Target, a DUF402 domain-containing protein from the Patescibacteria group: MKIRFVDATRIRNTIDTDFTGVGTHADYPYIPLGELWISKSLKDEKAVFVALWKLERSMRGKPFRLIREKAKKTLTTPKKTKVAVKKTMRKGTYKIVFVDGATVRAGLDPYFLLGGHGLVYPYIPKNEIWIDTKQDPSETKYTILHEMDEHQRMSKGMSYDDAHDFALAVERMHRRKDGVADFTRG

Starting design, a 70-residue minibinder: MFEFRRARRILRRLRRYARRSGNPADFALLDRLEDFIDNEFTIENADDVYAALYRLLDEFAAASGDDDDD

A model of the two together, with the target as the first chain:
């Protein structure tokens, strides 16, 4: 396995807006077979993502739900590591909570990346949106936009998958409007 | 690192085709496929599942006559 530290912002602006910051070929077809891509902004957490990769390989015949449960049980230290909140703000009816994502991954859920909200992550209060401060700061506004749009659609009964697709489309539109995106479409 | 994100993305593309066609059989098939992905999808069977998903994506796209880039 070869580890590569990548510019996740560039990937989200050019190849795949849905790139969360860590993945392999099974997650993302543009990643070459045998490589583990880790966002440069998460470089100091390499050990966490290598441990996840090893756990996934040791459980390759199990449903992913069981791998996720095992990862939370065996790769987190909830008594030693508390979620660190950097700041909060209000936006509409939402409380935006800026968290140190390394503490969320170490204390609660090693699969937490970028951001999330309470309709997807049971450890997040339902009216809160958590933003991982370990991402590039230029990404913060797009993550907030995505999570708010997704939450609003899910609150009205839309499935996660459909809401996620709409939120990605809205996000791509705003990236293009801001002049940062170059999606190679004719 | 992932929650079947690649497989779920393909499923979402298939559901877009199904909504455009309105074919009830397509919705029923995709509901069964989603249940399989939730409950029977593993790292071991992933290559076979992805091959089937891509084959189905090609079939749905050809039936619609549409070039869906997303």
């Amino acid at each position: 396995m070869k580890i590569r530290f990548v510019d996740a912002t560039r990937i989200r602006n050019t190849i795949d807006t849905d790139f969360t910051g860590v993945g392999t070929h099974a997650d993302y077809p543009y990643i070459p077979l045998g490589e583990l891509w880790i966002s440069k902004s998460l470089k100091d957490e390499k050990a966490v993502f290598v441990a996840l990769w090893k756990l996934e390989r040791s459980m390759r015949g199990k449903p992913f739900r069981l791998i996720r449960e095992k990862a939370k049980k065996t790769l987190t230290t909830p008594k030693k590591t508390k979620v660190a909140v950097k700041k909060t703000m209000r936006k509409g009816t939402y409380k935006i909570v800026f968290v140190d994502g390394a503490t969320v991954r170490a204390g609660l859920d090693p699969y937490f990346l970028l951001g999330g909200h309470g309709l997807v992550y049971p450890y997040i209060p339902k009216n809160e949106i958590w933003i991982d401060t370990k991402q590039d700061p230029s990404e913060t506004k797009y993550t907030i936009l995505h999570e708010m749009d997704e939450h609003q659609r899910m609150s009205k009964g839309m499935s996660y998958d459909d809401a996620h697709d709409f939120a990605l489309a809205v996000e791509r539109m705003h990236r293009r409007k801001d002049g940062v995106a170059d999606f190679t479409r004719g | 690192m992932f929650e079947f994100r690649r497989a779920r993305r393909i499923l979402r593309r298939l559901r877009r085709y199904a909504r455009r066609s309105g074919n009830p059989a397509d919705f029923a098939l995709l509901d069964r496929l989603e249940d399989f992905i939730d409950n029977e999808f593993t790292i071991e069977n992933a290559d076979d599942v992805y091959a089937a998903l891509y084959r189905l994506l090609d079939e749905f796209a050809a039936a619609s006559g549409d070039d869906d880039d997303d």

The site combines a hydrophobic patch (target V22, L36, L52, W53), an acidic stretch (D18, D161, D165) and a largely basic segment from R60 to R68 that includes F64. At the start, binder M1 lies on the hydrophobic patch, arginines of helix 1 face the acids, and binder loop residues 42 to 44 run along target R60 to K62. All structures and binding outcomes here are computed, not measured. The baseline is the best design so far.

## Trial 1: I43V

Should I43V be made, recognition of the target is predicted to deteriorate. In the binder loop, I43 rests against target E56 and R60 and shares a backbone hydrogen bond with R60. The valine variant cannot be placed reliably, so lost reach from the shorter side chain is only a possible cause. I43 stays.

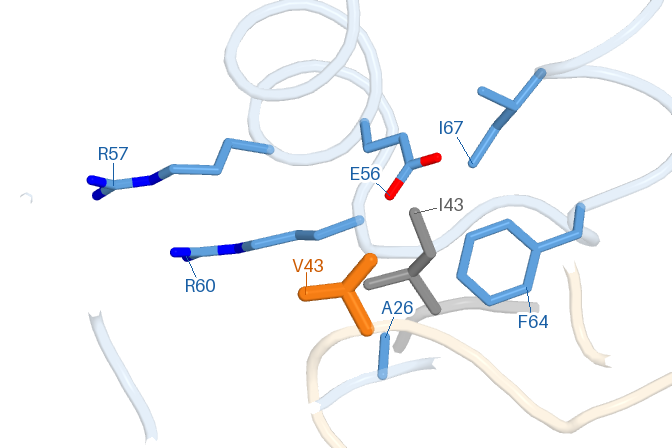
I43V, with the old side chain gray, the new one orange, and target residues including E56, R60 and F64 blue. In every panel, a dashed line is a polar contact in that particular model; only those that persist from model to model count as bonds in the text.

## Trial 2: R5E

What R5E produces is essentially unaltered predicted binding. On helix 1, R5 forms a salt bridge with target D18 and a hydrogen bond with H164. Glutamate instead leans on target Y160, close to the like charge of D161. A new contact between binder E3 and target D27 may help offset the loss. The baseline stands.

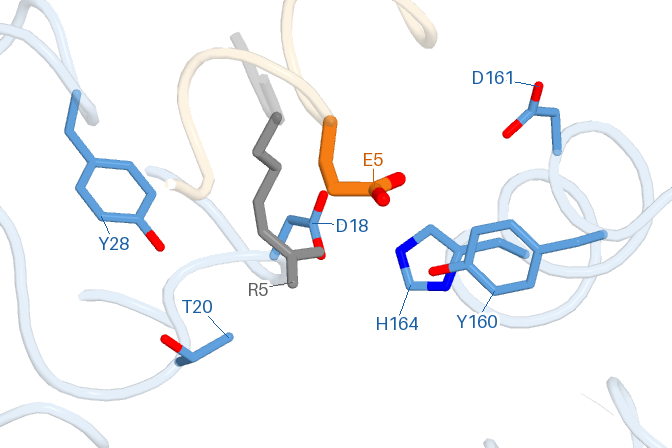
R5E beside target D18, Y160, D161 and H164.

## Trial 3: R6K+R16K

R6K+R16K is likely a wash. Both helix 1 mutations preserve positive charge. K6 keeps the arginine's contact with target P29 and adds Y28 and a salt bridge to D16, with no evident benefit. Neither residue at binder position 16 engages the target steadily. The pair is not kept.

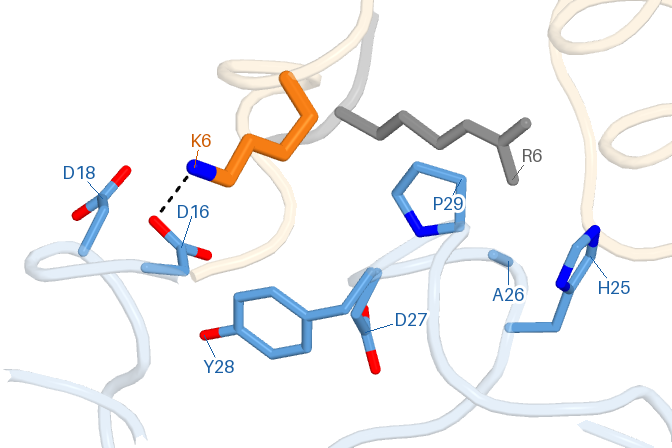
R6K near target D16, Y28 and P29.

## Trial 4: F4Y

With F4Y, recognition of the target is expected to improve. Either ring, early in helix 1, lies against target F64, while binder F2 and R8 lose their packing against target D27 and D161, respectively. These contacts do not explain why the added hydroxyl helps. F4Y enters the baseline.

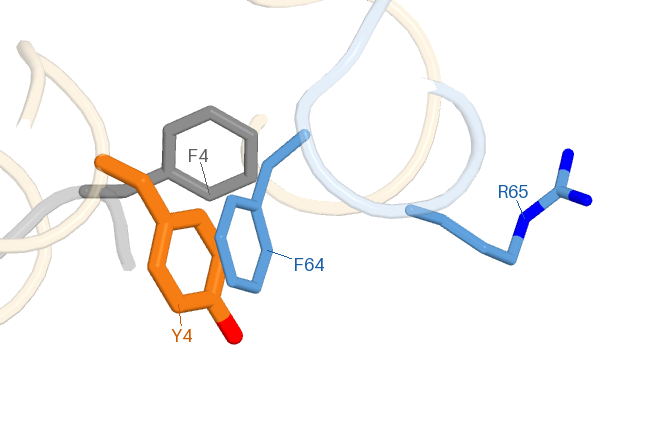
F4Y beside target F64 and R65.

## Trial 5: F2N

What F2N produces is far weaker predicted binding. In the binder's N-terminal loop, F2 touches target F64 and hydrogen-bonds to D27 through its backbone. With asparagine, no dependable bound arrangement emerges, which suggests that this baseline relies on the ring. The mutation is set aside.

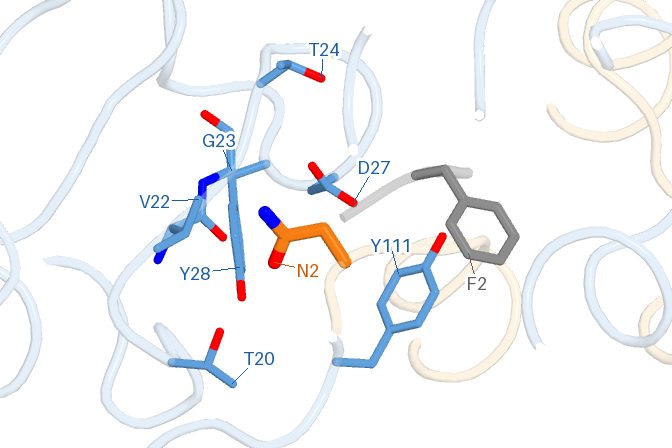
F2N laid onto the earlier design's pose, near target V22, T24 and D27.

## Trial 6: N39E

N39E is likely a setback. N39, on helix 2, hydrogen-bonds to target R65. Glutamate could in principle pair with that arginine, but here it finds no lasting partner, so the cost may be the lost hydrogen bond. The baseline is unchanged.

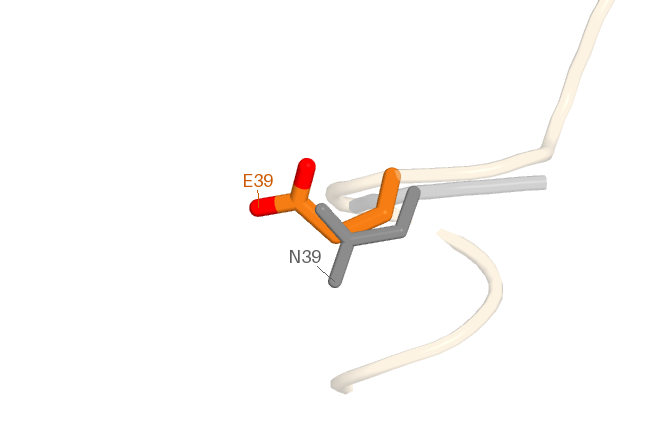
N39E, with the old binder laid onto the new pose and no target residue close enough to draw.

## Trial 7: E34S+E44A

Should E34S+E44A be made, predicted recognition improves greatly. On helix 2, E34 sits near the similarly charged target D161, which serine only grazes. In the loop, A44 keeps the backbone hydrogen bond and packing with target R60 but gives up G61. Binder F2 moves from target F64 toward V22 and T24, while binder M1 leaves target V22 and L52 and meets F64. Relief of charge repulsion is plausible, though neither mutation is tested alone. Both join the baseline.

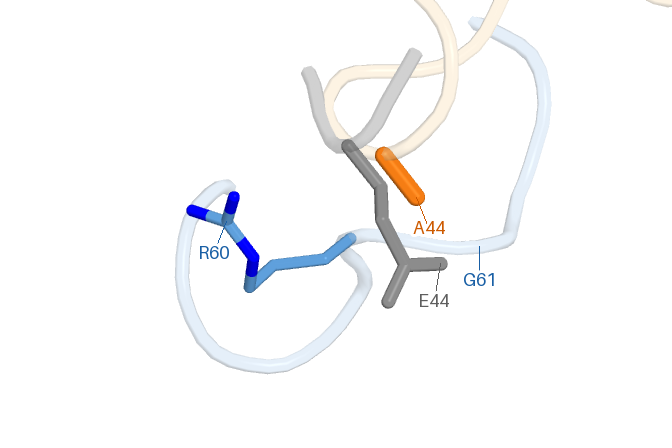
E44A beside target R60 and G61.

## Trial 8: A44Y

What A44Y produces is much weaker modelled binding. Tyrosine touches target G61 but loses both the packing and the backbone hydrogen bond that alanine makes with R60. The bulky ring probably keeps the two backbones from meeting. A44 stays.

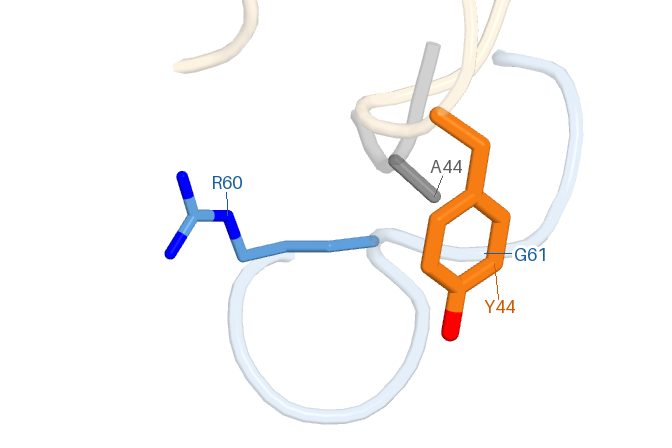
A44Y beside target R60 and G61.

## Trial 9: F2K+R15Y+R19H

F2K+R15Y+R19H is likely a major setback. Binder F2 is by now nestled among target residues including V22, L36 and W53; lysine leaves these and pairs with D27. On helix 1, R15 forms a salt bridge with target D162, and R19 with D162 and D165, whereas their replacements hold no steady contact. The binder also moves on the target. Lost burial and lost charge pairing could both contribute, and none of the mutations is kept.

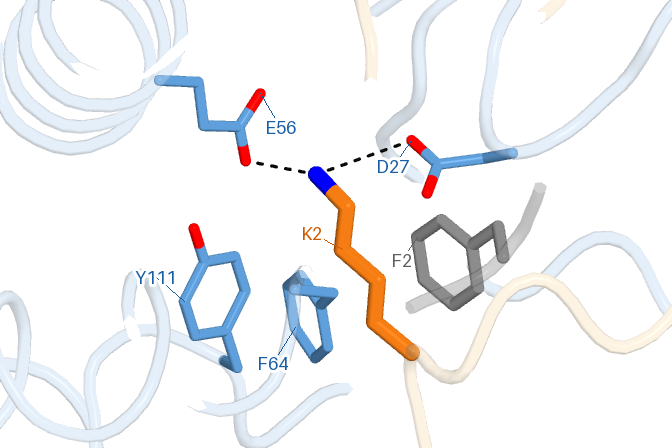
F2K, with the old binder laid onto the new pose, near target D27, F64 and Y111.

## Trial 10: R6F

Should R6F be made, recognition is expected to deteriorate. Binder R6 lies along target A26 and D27, while phenylalanine settles against D16, P29 and Y30. The binder is repositioned, and its M1 loses a backbone hydrogen bond to target E56. Since lysine is tolerated in trial 3, this acidic neighborhood may prefer a positive charge. R6 stays.

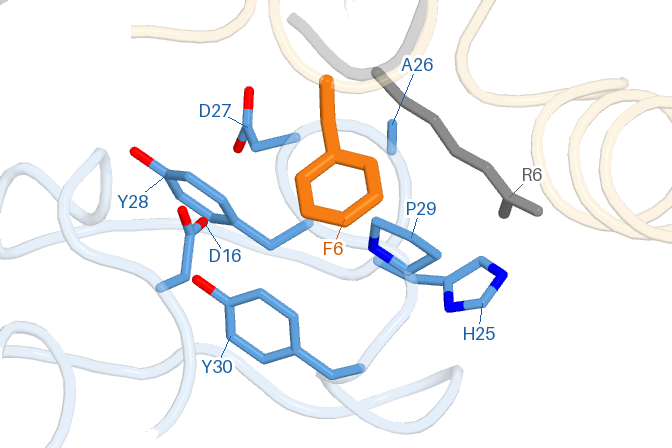
R6F among target D16, A26, D27, P29 and Y30.

## Trial 11: R12L+I43F

What R12L+I43F produces is far weaker computed binding. On helix 1, leucine trades the salt bridges of R12 with target D18 and D161 for simple contact with D162. Binder F43 keeps the isoleucine's contacts and adds target A26, F64 and I67, but the binder sits differently overall. Either the lost charge or the extra bulk could be responsible. The baseline stands.

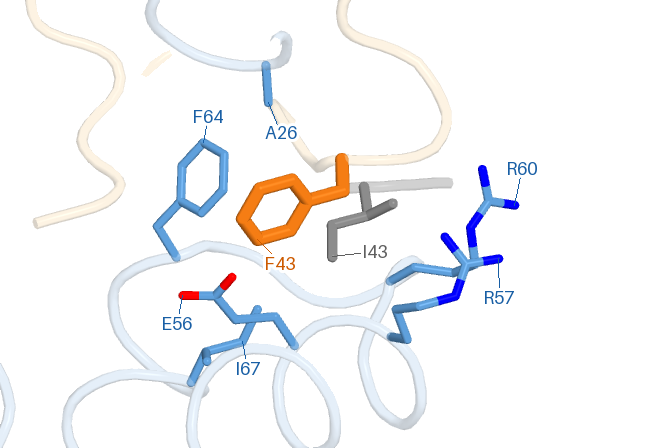
I43F among target A26, E56, R60, F64 and I67.

## Trial 12: R8F+R19L

R8F+R19L is likely a large setback. Binder R8 pairs with target D161, and binder R19 with target D162 and D165. The variant has no trustworthy placement, so its contacts are unknown, but hydrophobic side chains on helix 1 presumably suit these acids poorly. Both arginines stay.

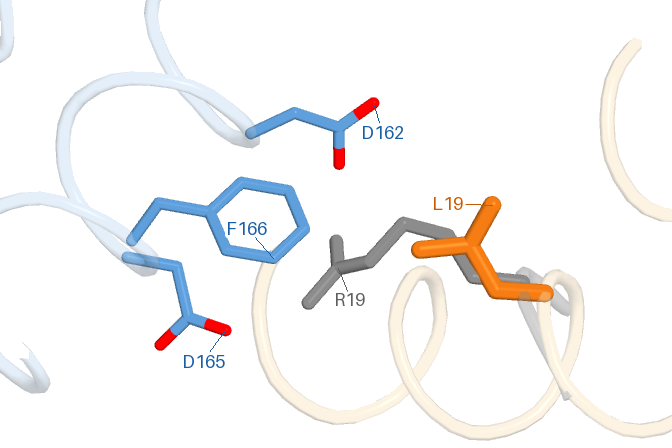
R19L laid onto the earlier design's pose, beside target D162, D165 and F166.

## Trial 13: Y4F

With the reversion Y4F, predicted recognition deteriorates sharply. The ring still meets target F64, but the binder is displaced and its F2 loses target V22 and T24. Together with trial 4, this supports a role for the hydroxyl, although no direct contact accounts for it. Y4 stays.

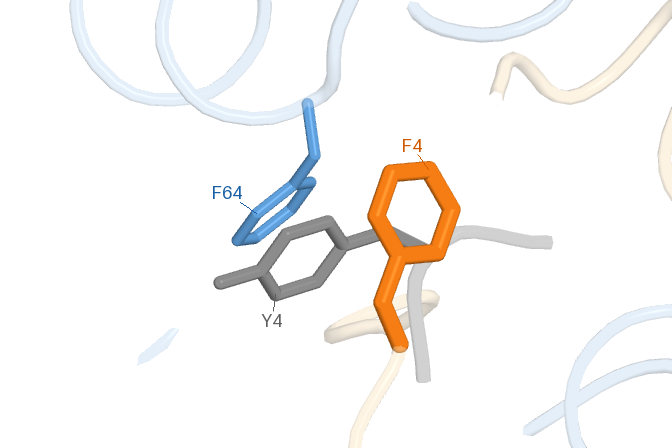
Y4F against target F64.

## Trial 14: F2N+N39E+D48P

What F2N+N39E+D48P produces is tighter predicted binding. Binder N2 gives up the ring's place on the hydrophobic patch, touches target F64, and hydrogen-bonds to E56 and, through its backbone, D27. Binder M1 takes up target V22, L36 and F49. Binder E39 turns the hydrogen bond with target R65 into a salt bridge. Position 48, on helix 3, has no steady target contact before or after.

F2N and N39E each fare worse alone on an earlier baseline. The difference could come from their pairing, from the proline, or from the E34S+E44A background. All three mutations are carried forward.

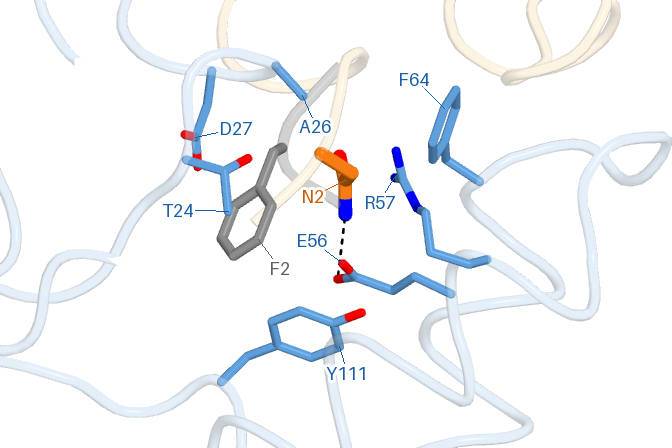
F2N among target D27, E56 and F64.

## Trial 15: N2S+R9M

N2S+R9M is likely a setback. Serine retains the backbone hydrogen bond to target D27 and the contact with F64, but loses E56. On helix 1, R9 forms salt bridges with target D16 and D18 and also engages D27 and Y28, none of which methionine sustains. Either loss of polar contacts may matter. The pair is dropped.

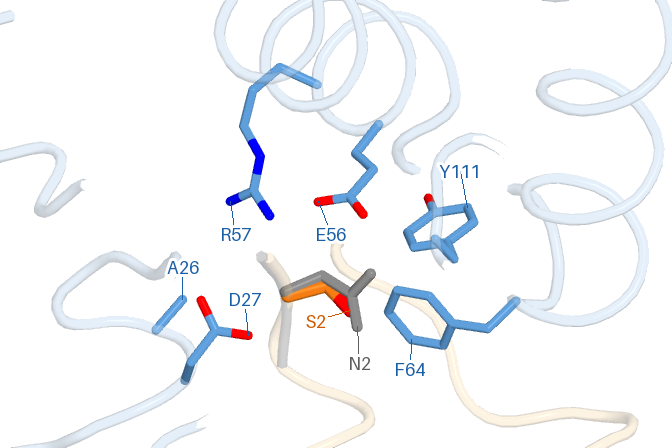
N2S near target D27, E56 and F64.

## Final design

The best design comes from trial 14 and carries F2N+F4Y+E34S+N39E+E44A+D48P. It is predicted to bind far better than the start, with a confidently modelled interface.

Final sequence: MNEYRRARRILRRLRRYARRSGNPADFALLDRLSDFIDEEFTIANADPVYAALYRLLDEFAAASGDDDDD

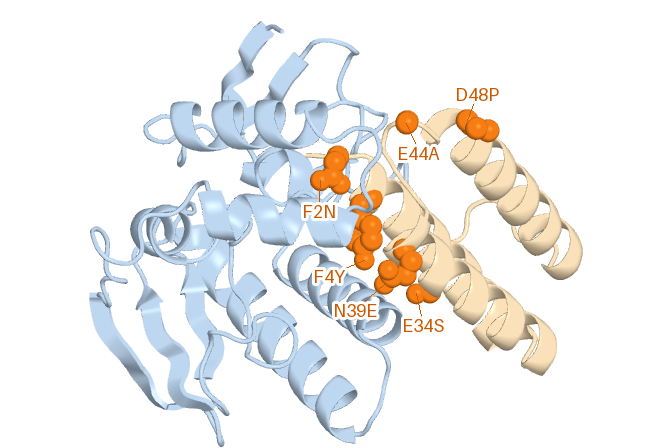
The final complex, with the target pale blue, the binder pale orange, and side chains that differ from the start as orange spheres.

## What this target wants

The predictions favor a row of positive charges along binder helix 1. R8, R9, R12, R15 and R19 meet target D16, D18, D161, D162 and D165, and every variant that replaces any of them fares worse, though always alongside other mutations. Binder position 6 accepts arginine or lysine, and position 5 tolerates even charge reversal in the starting design.

At the binder's N-terminus, the favored arrangement has M1 on the hydrophobic patch and tyrosine at position 4 against target F64. Binder N2 and E39, bonded to target E56 and R65 respectively, are favored only in the final combination. The binder loop does best with isoleucine at 43 and a small residue at 44, both hydrogen-bonded through the backbone to target R60.

The predictions argue against hydrophobic replacements for the acid-facing arginines, valine at 43, a bulky ring at 44, removal of the Y4 hydroxyl and, less certainly, an acid at binder position 34 beside target D161.